# Fitting a nanobody to a charge-rimmed patch on an archaeal protein

A nonpolar patch bordered by acidic side chains poses a double problem. A binder must cover the hydrocarbon closely while leaving the nearby carboxylates with water or polar partners. The UPF0235 protein H0Z19_03330 from Archaeoglobus presents such a site, formed by helices and a neighbouring strand, and the binder here is a 125-residue nanobody. The structures and the effect of every change are inferred from a computational model, not measured.

Target sequence: MSKIEDAIKEVKDGVLISLHVSPGSKDVSFGYDEWRKAIEVKLKSPAKEGKANRELLNIFKEIFGEAEIVSGEKSRSKVLKVKGDKDSVVERLRELIG

Starting nanobody: QVQLVETGGGLVQAGGSLRLSCAASGRTSGIKAMAWFRQAPGTEREFVALILRVRLTLYADSVKGRFVISRDNDKNMAYLQMNSLKSEDTAIYYCGASGSNRLSVSGDIEQYDYWGQGTQVTVSS

Co-folded model of the target and the binder:
């Protein structure tokens, strides 16, 4: 079992998720990076002109309703804030990753 | 092993609507994605729509805005609501499912391990 909880931090008005994002992939995919303690996200969009960030946000808004990048906008290592509590976000991420 | 059974096909006039259902049975706890594909005579089976357990969706461009995929995880059901049907939507519609060891959100037919027998949808002009 991946330790998804280590990528997650509950805050006052949501949940922070640590991500490592790989743009320019053939397909969208999700995993867990044990070394970085982050959700691995592969995206189809290139890194240029905010395309990967828009794809990332669209995906996470569909899963969680609301999503915003709170750190790492120009970095592969990003932090997103989503709506919910820690238990519900972890459960949703386990369904996505396995 | 997973068994998939499609229902809801039939004859419908252009502009009409139809709702397909796919029931999964067997070892369903490992199903990550459920998808609809379709095949018209003389063509290859083509992707229509997919939905993950977390209800993330992907649609073929030809059906965006007209078709809506949904699922009931507790009942292991997937549904395809088809609106504004056109004659080019005529095909056998197949339900496919992929297991938990598939980590890709993809319309590639090779990602799907289990298939139903299909249900015919015929759109008359």
């Amino acid at each position: 079992m991946s330790k998804i909880e280590d990528a997650i931090k509950e805050v006052k008005d949501g949940v922070l998720i640590s991500l490592h994002v790989s743009p320019g992939s053939k397909d969208v995919s999700f995993g867990y990076d044990e070394w970085r303690k982050a959700i691995e996200v592969k995206l189809k969009s290139p890194a240029k002109e905010g395309k990967a960030n828009r794809e990332l946000l669209n995906i996470f808004k569909e899963i969680f309703g609301e999503a915003e990048i709170v750190s790492g906008e120009k970095s592969r290592s990003k932090v997103l804030k989503v709506k919910g509590d820690k238990d519900s976000v972890v459960e949703r991420l386990r369904e996505l990753i396995g | 092993q997973v068994q998939l059974v499609e229902t809801g096909g039939g004859l419908v006039q252009a502009g009409g609507s139809l709702r397909l259902s796919c029931a999964a049975s067997g070892r369903t706890s490992g199903i990550k994605a459920m998808a609809w594909f379709r095949q018209a005579p003389g063509t290859e089976r083509e992707f229509v729509a997919l939905i993950l357990r977390v209800r993330l969706t992907l649609y073929a461009d030809s059906v965006k805005g007209r078709f809506v995929i949904s699922r009931d995880n507790d009942k292991n059901m997937a549904y395809l609501q088809m609106n504004s049907l056109k004659s080019e939507d005529t095909a056998i519609y197949y339900c496919g499912a992929s297991g938990s060891n598939r980590l890709s959100v993809s319309g590639d037919i090779e990602q799907y391990d289990y298939w139903g027998q299909g249900t015919q949808v015929t759109v008359s002009s």

Numbering runs sequentially along each chain rather than by an antibody scheme. Residues belong to the binder unless assigned to the target.

At the start, V54 and L56 in CDR2 lie against the target's helices, and T57 hydrogen bonds to target E62. K32 in CDR1 bonds to the backbone of target L96, while V105 in CDR3 pairs backbone to backbone with target V28. Each trial modifies the current lead and is compared with it.

## The loops facing the helices

In trial 1, swapping in R55G is predicted to leave the nanobody a stronger binder. This CDR2 position only grazes target E62, as either arginine or glycine, so direct contacts do not explain the gain. Glycine may permit a backbone turn that suits its neighbours V54 and L56. The variant becomes the current lead.

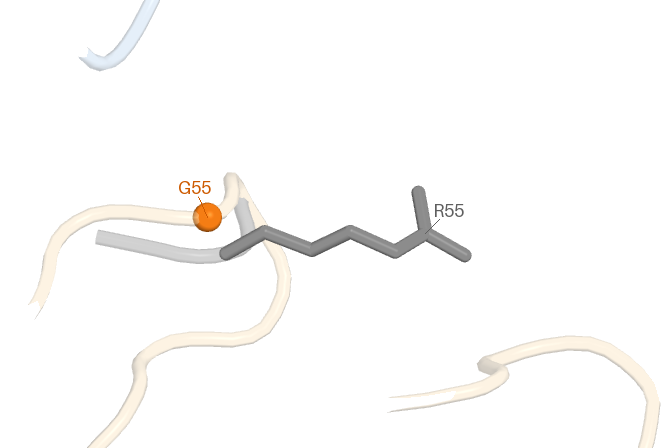
R55G, with no target residue near enough to draw; in close-ups the old side chain is gray, the new one orange and target residues blue. Only one of the repeated predictions is pictured each time, with dashes for its possible hydrogen bonds; some don't hold up in repeat predictions, and the text doesn't count them.

Trial 2 tests K32V, and the prediction is a severe impairment. In the current lead, K32 brushes the target's final residues, E95 to G98; with valine, the model cannot place the binder reliably. A long, positive side chain may suit this acidic chain end better than a short, branched one.

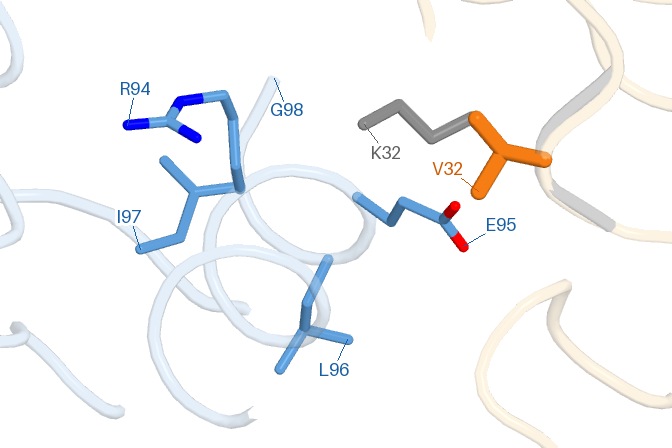
K32V laid onto the earlier pose, beside target residues R94 to G98.

Per the model, V54F, T57I and D108E in trial 3 probably lower affinity sharply. No dependable binding arrangement emerges. Phenylalanine may crowd the space that V54 fills among target I63, E95 and L96, and isoleucine lacks a hydroxyl to offer target E62. Glutamate lengthens a CDR3 side chain that forms a salt bridge with target K26. Any of these could be responsible.

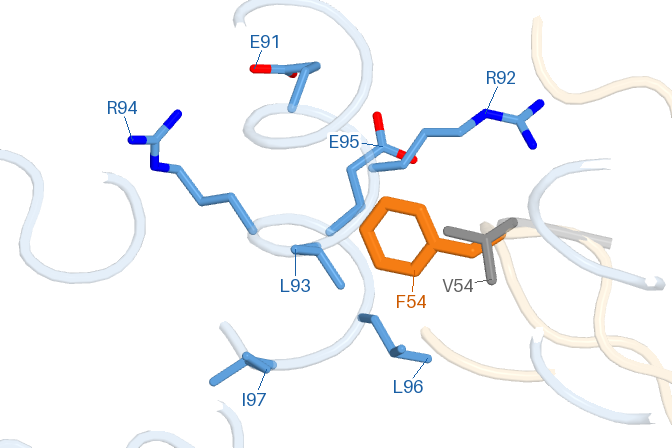
V54F laid onto the earlier pose, beside target residues E91 to I97.

Introducing K32R, T57K and V105F in trial 4 is expected to give a much weaker binder. R32 gains a hydrogen bond to the backbone of target E95, but K57 loses threonine's bonds to target E62, and F105 gives up the pairing with target V28. Placing a positive charge near a glutamate evidently does not guarantee a salt bridge, though the loss cannot be assigned to one change.

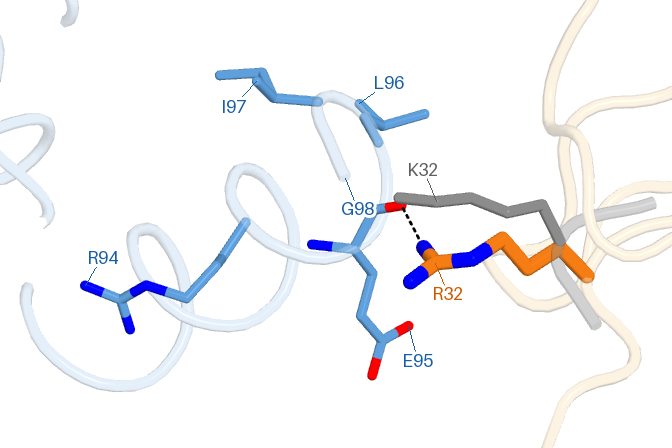
K32R beside target residues R94 to G98.

## The nonpolar patch and the strand edge

Trial 5 combines L56V, L103Y and S106Q, for a large predicted impairment. In the current lead, L56 nestles against target F30, I59 and E62, L103 rests on target I97, and S106 skims target D27. The variant has no well-defined placement. Shortening one leucine and enlarging the other may spoil the nonpolar fit.

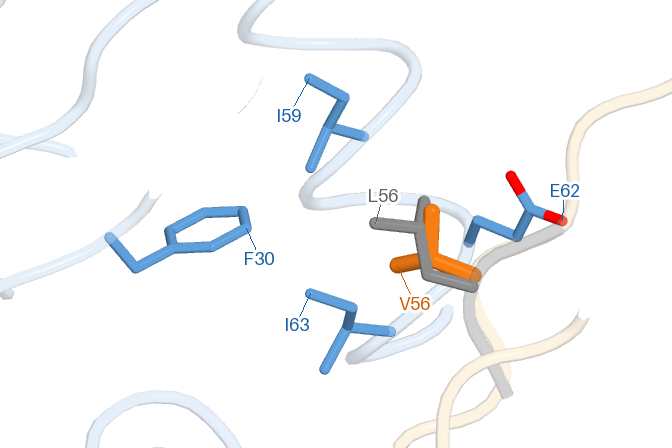
L56V laid onto the earlier pose, with target F30, I59, E62 and I63.

According to the model, S104G, V105A and D108A in trial 6 probably cut affinity steeply. The position of the binder becomes uncertain. These changes trim a CDR3 stretch that runs along target K26 to S29, removing a hydroxyl, part of the surface covering target V28, and the charge paired with target K26. Their separate costs are unknown.

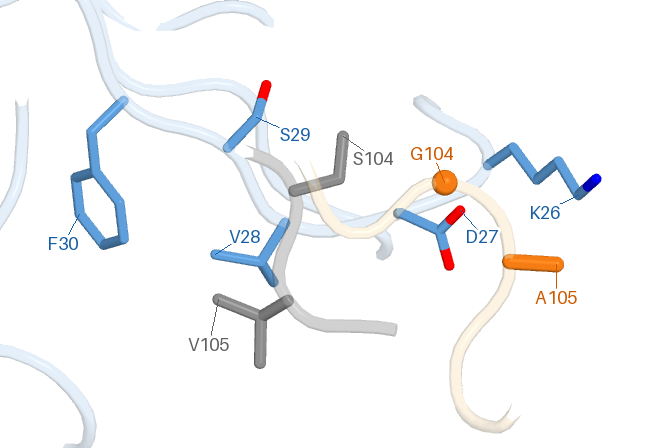
V105A and S104G laid onto the earlier pose, along target residues K26 to F30.

In trial 7, G99L is predicted to leave an about equally good binder. Neither residue at this CDR3 position holds a lasting contact with the target. Elsewhere, R53 gains a salt bridge to target E95 and V105 reaches target F30, without net benefit. The change is not carried forward.

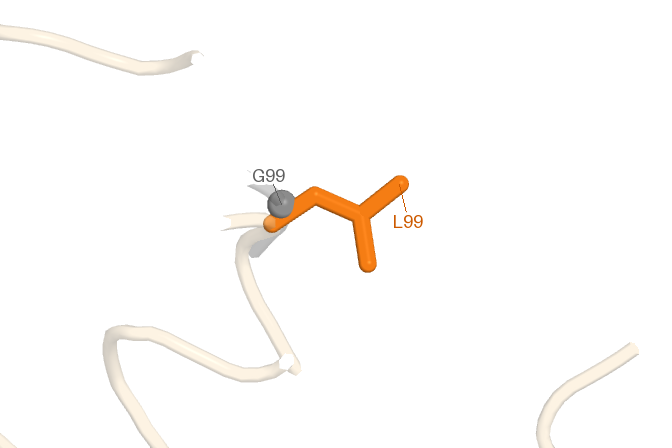
G99L, with no target residue near enough to draw.

Trial 8 makes L56F alone, and the computed result is a severe impairment. Leucine fits against target F30, I59 and E62, whereas phenylalanine leaves the model unable to settle on a complex. Both are hydrophobic, so shape is the likely issue: a broad, rigid ring may not fit where a branched chain does.

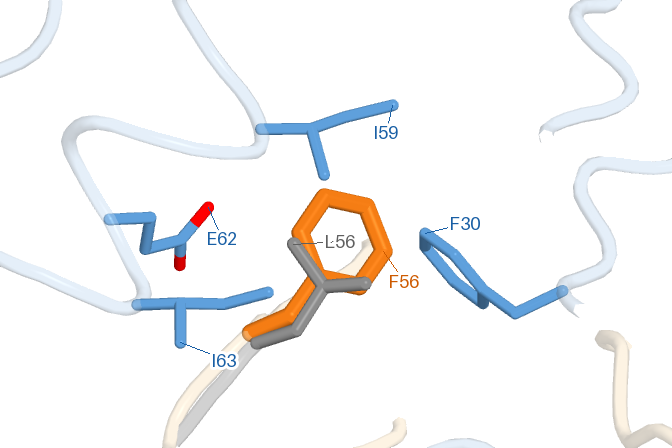
L56F laid onto the earlier pose, with target F30, I59, E62 and I63.

Per the model, G55A, L103I and S106G in trial 9 probably reduce affinity greatly. Again no reliable arrangement is found. Alanine restricts the backbone near target E62, isoleucine moves the branch point of the side chain touching target I97, and glycine loosens the loop near target D27. Changes that look conservative can be costly together.

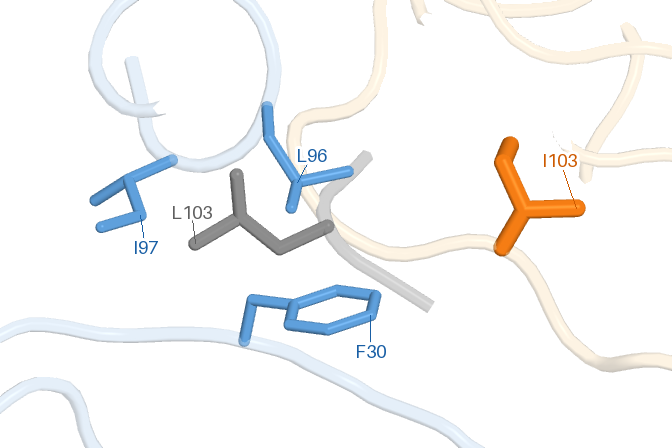
L103I laid onto the earlier pose, with target F30, L96 and I97.

## CDR3 and the charged loop

Swapping in D108S in trial 10 is expected to leave a weaker binder. Aspartate forms a salt bridge with target K26 while lying near the like charge of target D27; serine keeps no consistent contact. In this pose, the attraction apparently outweighs the repulsion.

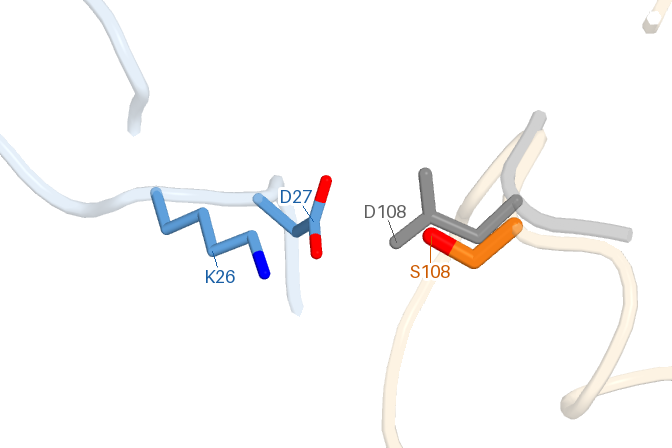
D108S with target K26 and D27.

Trial 11 joins L56F, S104N and V105T, with a large predicted impairment and no trustworthy placement. Asparagine enlarges a residue that skirts target D27 to S29, and threonine puts a hydroxyl where valine covers target V28. Since L56F is very damaging alone, the trial says little about its companions.

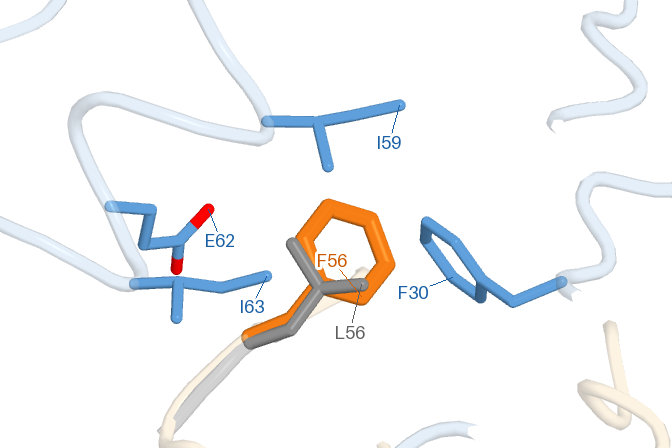
L56F from this combination, laid onto the earlier pose with target F30, I59, E62 and I63.

According to the model, A33S, R102T and V105D in trial 12 probably boost affinity. The binder shifts on the target. T102 rests against target D27, where arginine had no stable contact, while D105 leaves target V28. Position 33, in CDR1, stays off the interface.

In the new pose, N101 lies against target F30 and hydrogen bonds to its backbone, and L56 also reaches target I63. T57 loses its bonds to target E62, and D108 no longer sits near target D27. The gain seems to come from reseating the loops, and no single change can take the credit. All three enter the current lead.

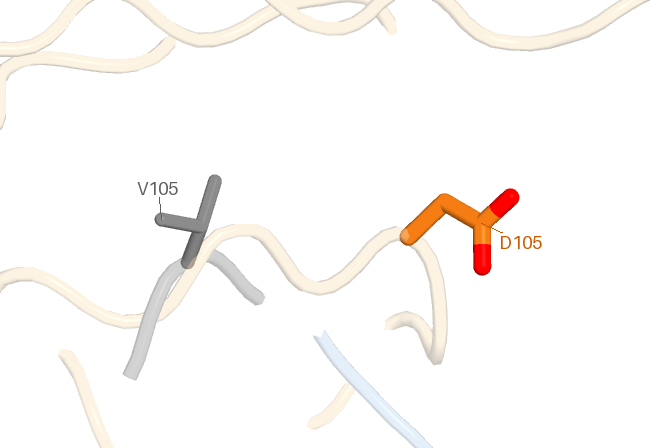
V105D, with the old binder laid onto the new pose and no target residue near enough to draw.

## CDR1, CDR2 and the target's last helix

In trial 13, K32P is predicted to leave a far weaker binder. Lysine's light contact with target E95 to G98 disappears, and N101 loses its hold on target F30. New links from R53 to target E95 and from T57 to target E62 do not compensate. Proline, like valine, lacks lysine's reach and charge, and it may also distort CDR1.

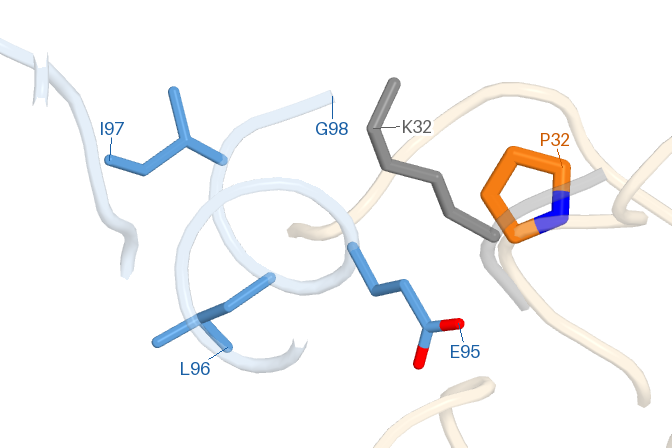
K32P beside target residues E95 to G98.

Trial 14 brings L52N, G107N and Q111R, for a severe computed impairment. The model finds no convincing complex. Of the original residues, only L52 in CDR2 meets the target, glancing off its L96. The two CDR3 positions make no lasting contact, so the cause may lie in loop shape.

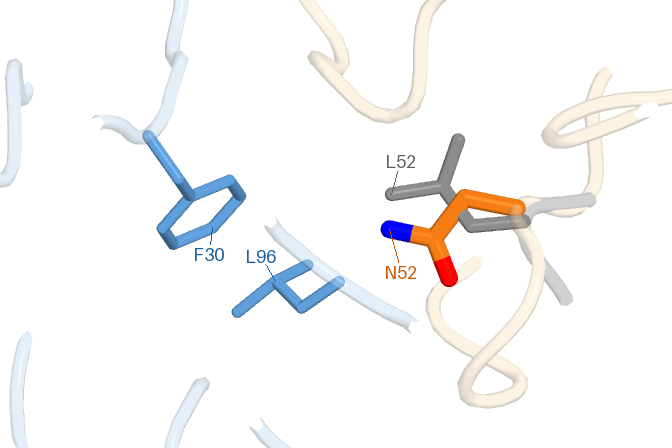
L52N laid onto the earlier pose, with target F30 and L96.

Per the model, G55V in trial 15 probably lowers affinity markedly. Valine grazes target E62 just as glycine does, and N101 even gains contact with target L96, so the contacts do not account for the loss. Arginine, alanine in combination and now valine all fare worse than glycine, which suggests a backbone preference.

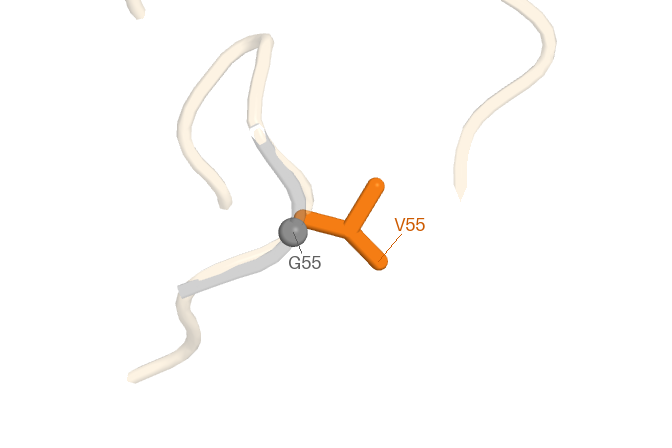
G55V, with no target residue near enough to draw.

Introducing L52N, G99L and G107N in trial 16 is expected to give a much weaker binder. Its placement is unresolved, and again only position 52 starts near the target, at its L96. G99L was neutral on the earlier lead, so suspicion falls on the two asparagines shared with trial 14, without separating them.

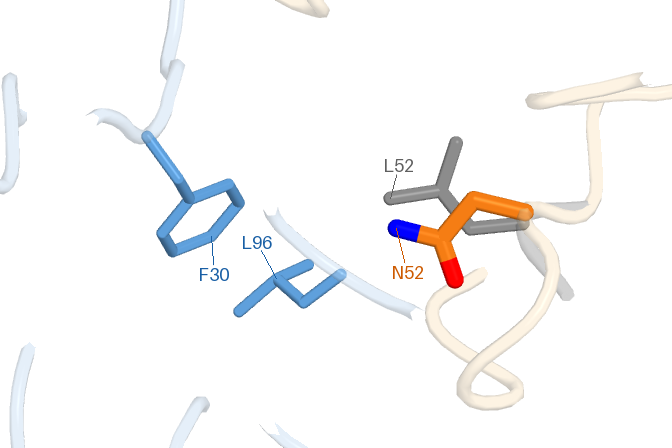
L52N from this combination, laid onto the earlier pose with target F30 and L96.

Trial 17 tests R53W, and the prediction is a large impairment. Arginine in CDR2 only brushes target R92, whereas tryptophan lies against target E95, and T102 gains contact with target S29. The added contact brings no benefit, perhaps because an uncharged ring screens the glutamate from water without balancing its charge.

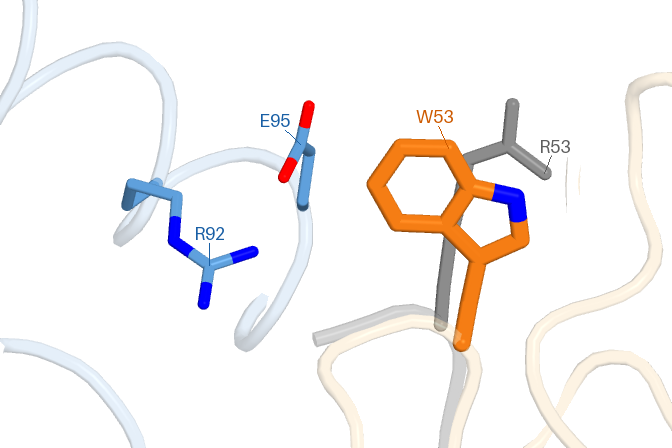
R53W with target R92 and E95.

According to the model, L52G in trial 18 probably lowers affinity drastically. Leucine has only marginal contact with target L96, yet without it no reliable complex forms in the model. Together with the asparagine variants, this suggests that its nonpolar bulk supports the binding loops.

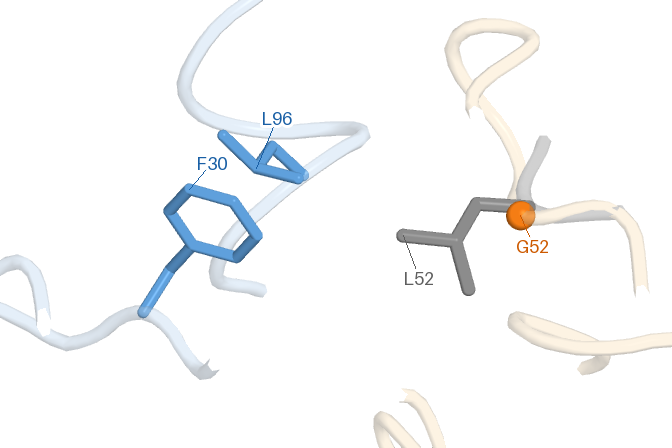
L52G laid onto the earlier pose, with target F30 and L96.

## The interface as a whole

The best design comes from trial 12 and carries A33S, R55G, R102T and V105D. It is predicted to bind far better than the starting nanobody, with moderate confidence in the modelled interface.

Final nanobody: QVQLVETGGGLVQAGGSLRLSCAASGRTSGIKSMAWFRQAPGTEREFVALILRVGLTLYADSVKGRFVISRDNDKNMAYLQMNSLKSEDTAIYYCGASGSNTLSDSGDIEQYDYWGQGTQVTVSS

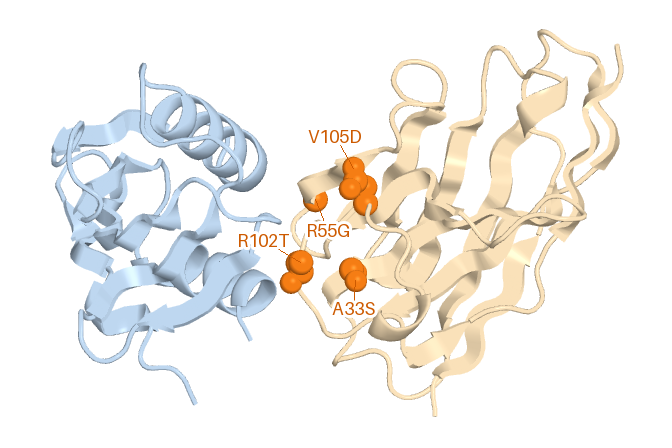
The final complex, with the target pale blue, the binder pale orange and side chains that differ from the start as orange spheres.

The predictions favor compact aliphatic side chains on the helices. V54 covers target I63, E95 and L96 and makes a backbone hydrogen bond to target R92, while L56 fits against target F30, I59, E62 and I63. Nearby, they favor leucine at 52, glycine at 55, and long, positive side chains in K32 and R53.

Along the strand, the modelled interface relies on hydrogen bonds from CDR3, although these positions are not tested singly in the final pose. The amide of N101 suits the backbone of target F30 and L96, and L103 covers target V28 and pairs with its backbone. Small hydroxyl-bearing residues meet target D27, with T102 resting against it and S104 bonding to it.

The predictions argue against aromatic rings at 53 and 56, valine or proline at 32, a side chain at 55 and the loss of one at 52, even where the existing residue hardly meets the target.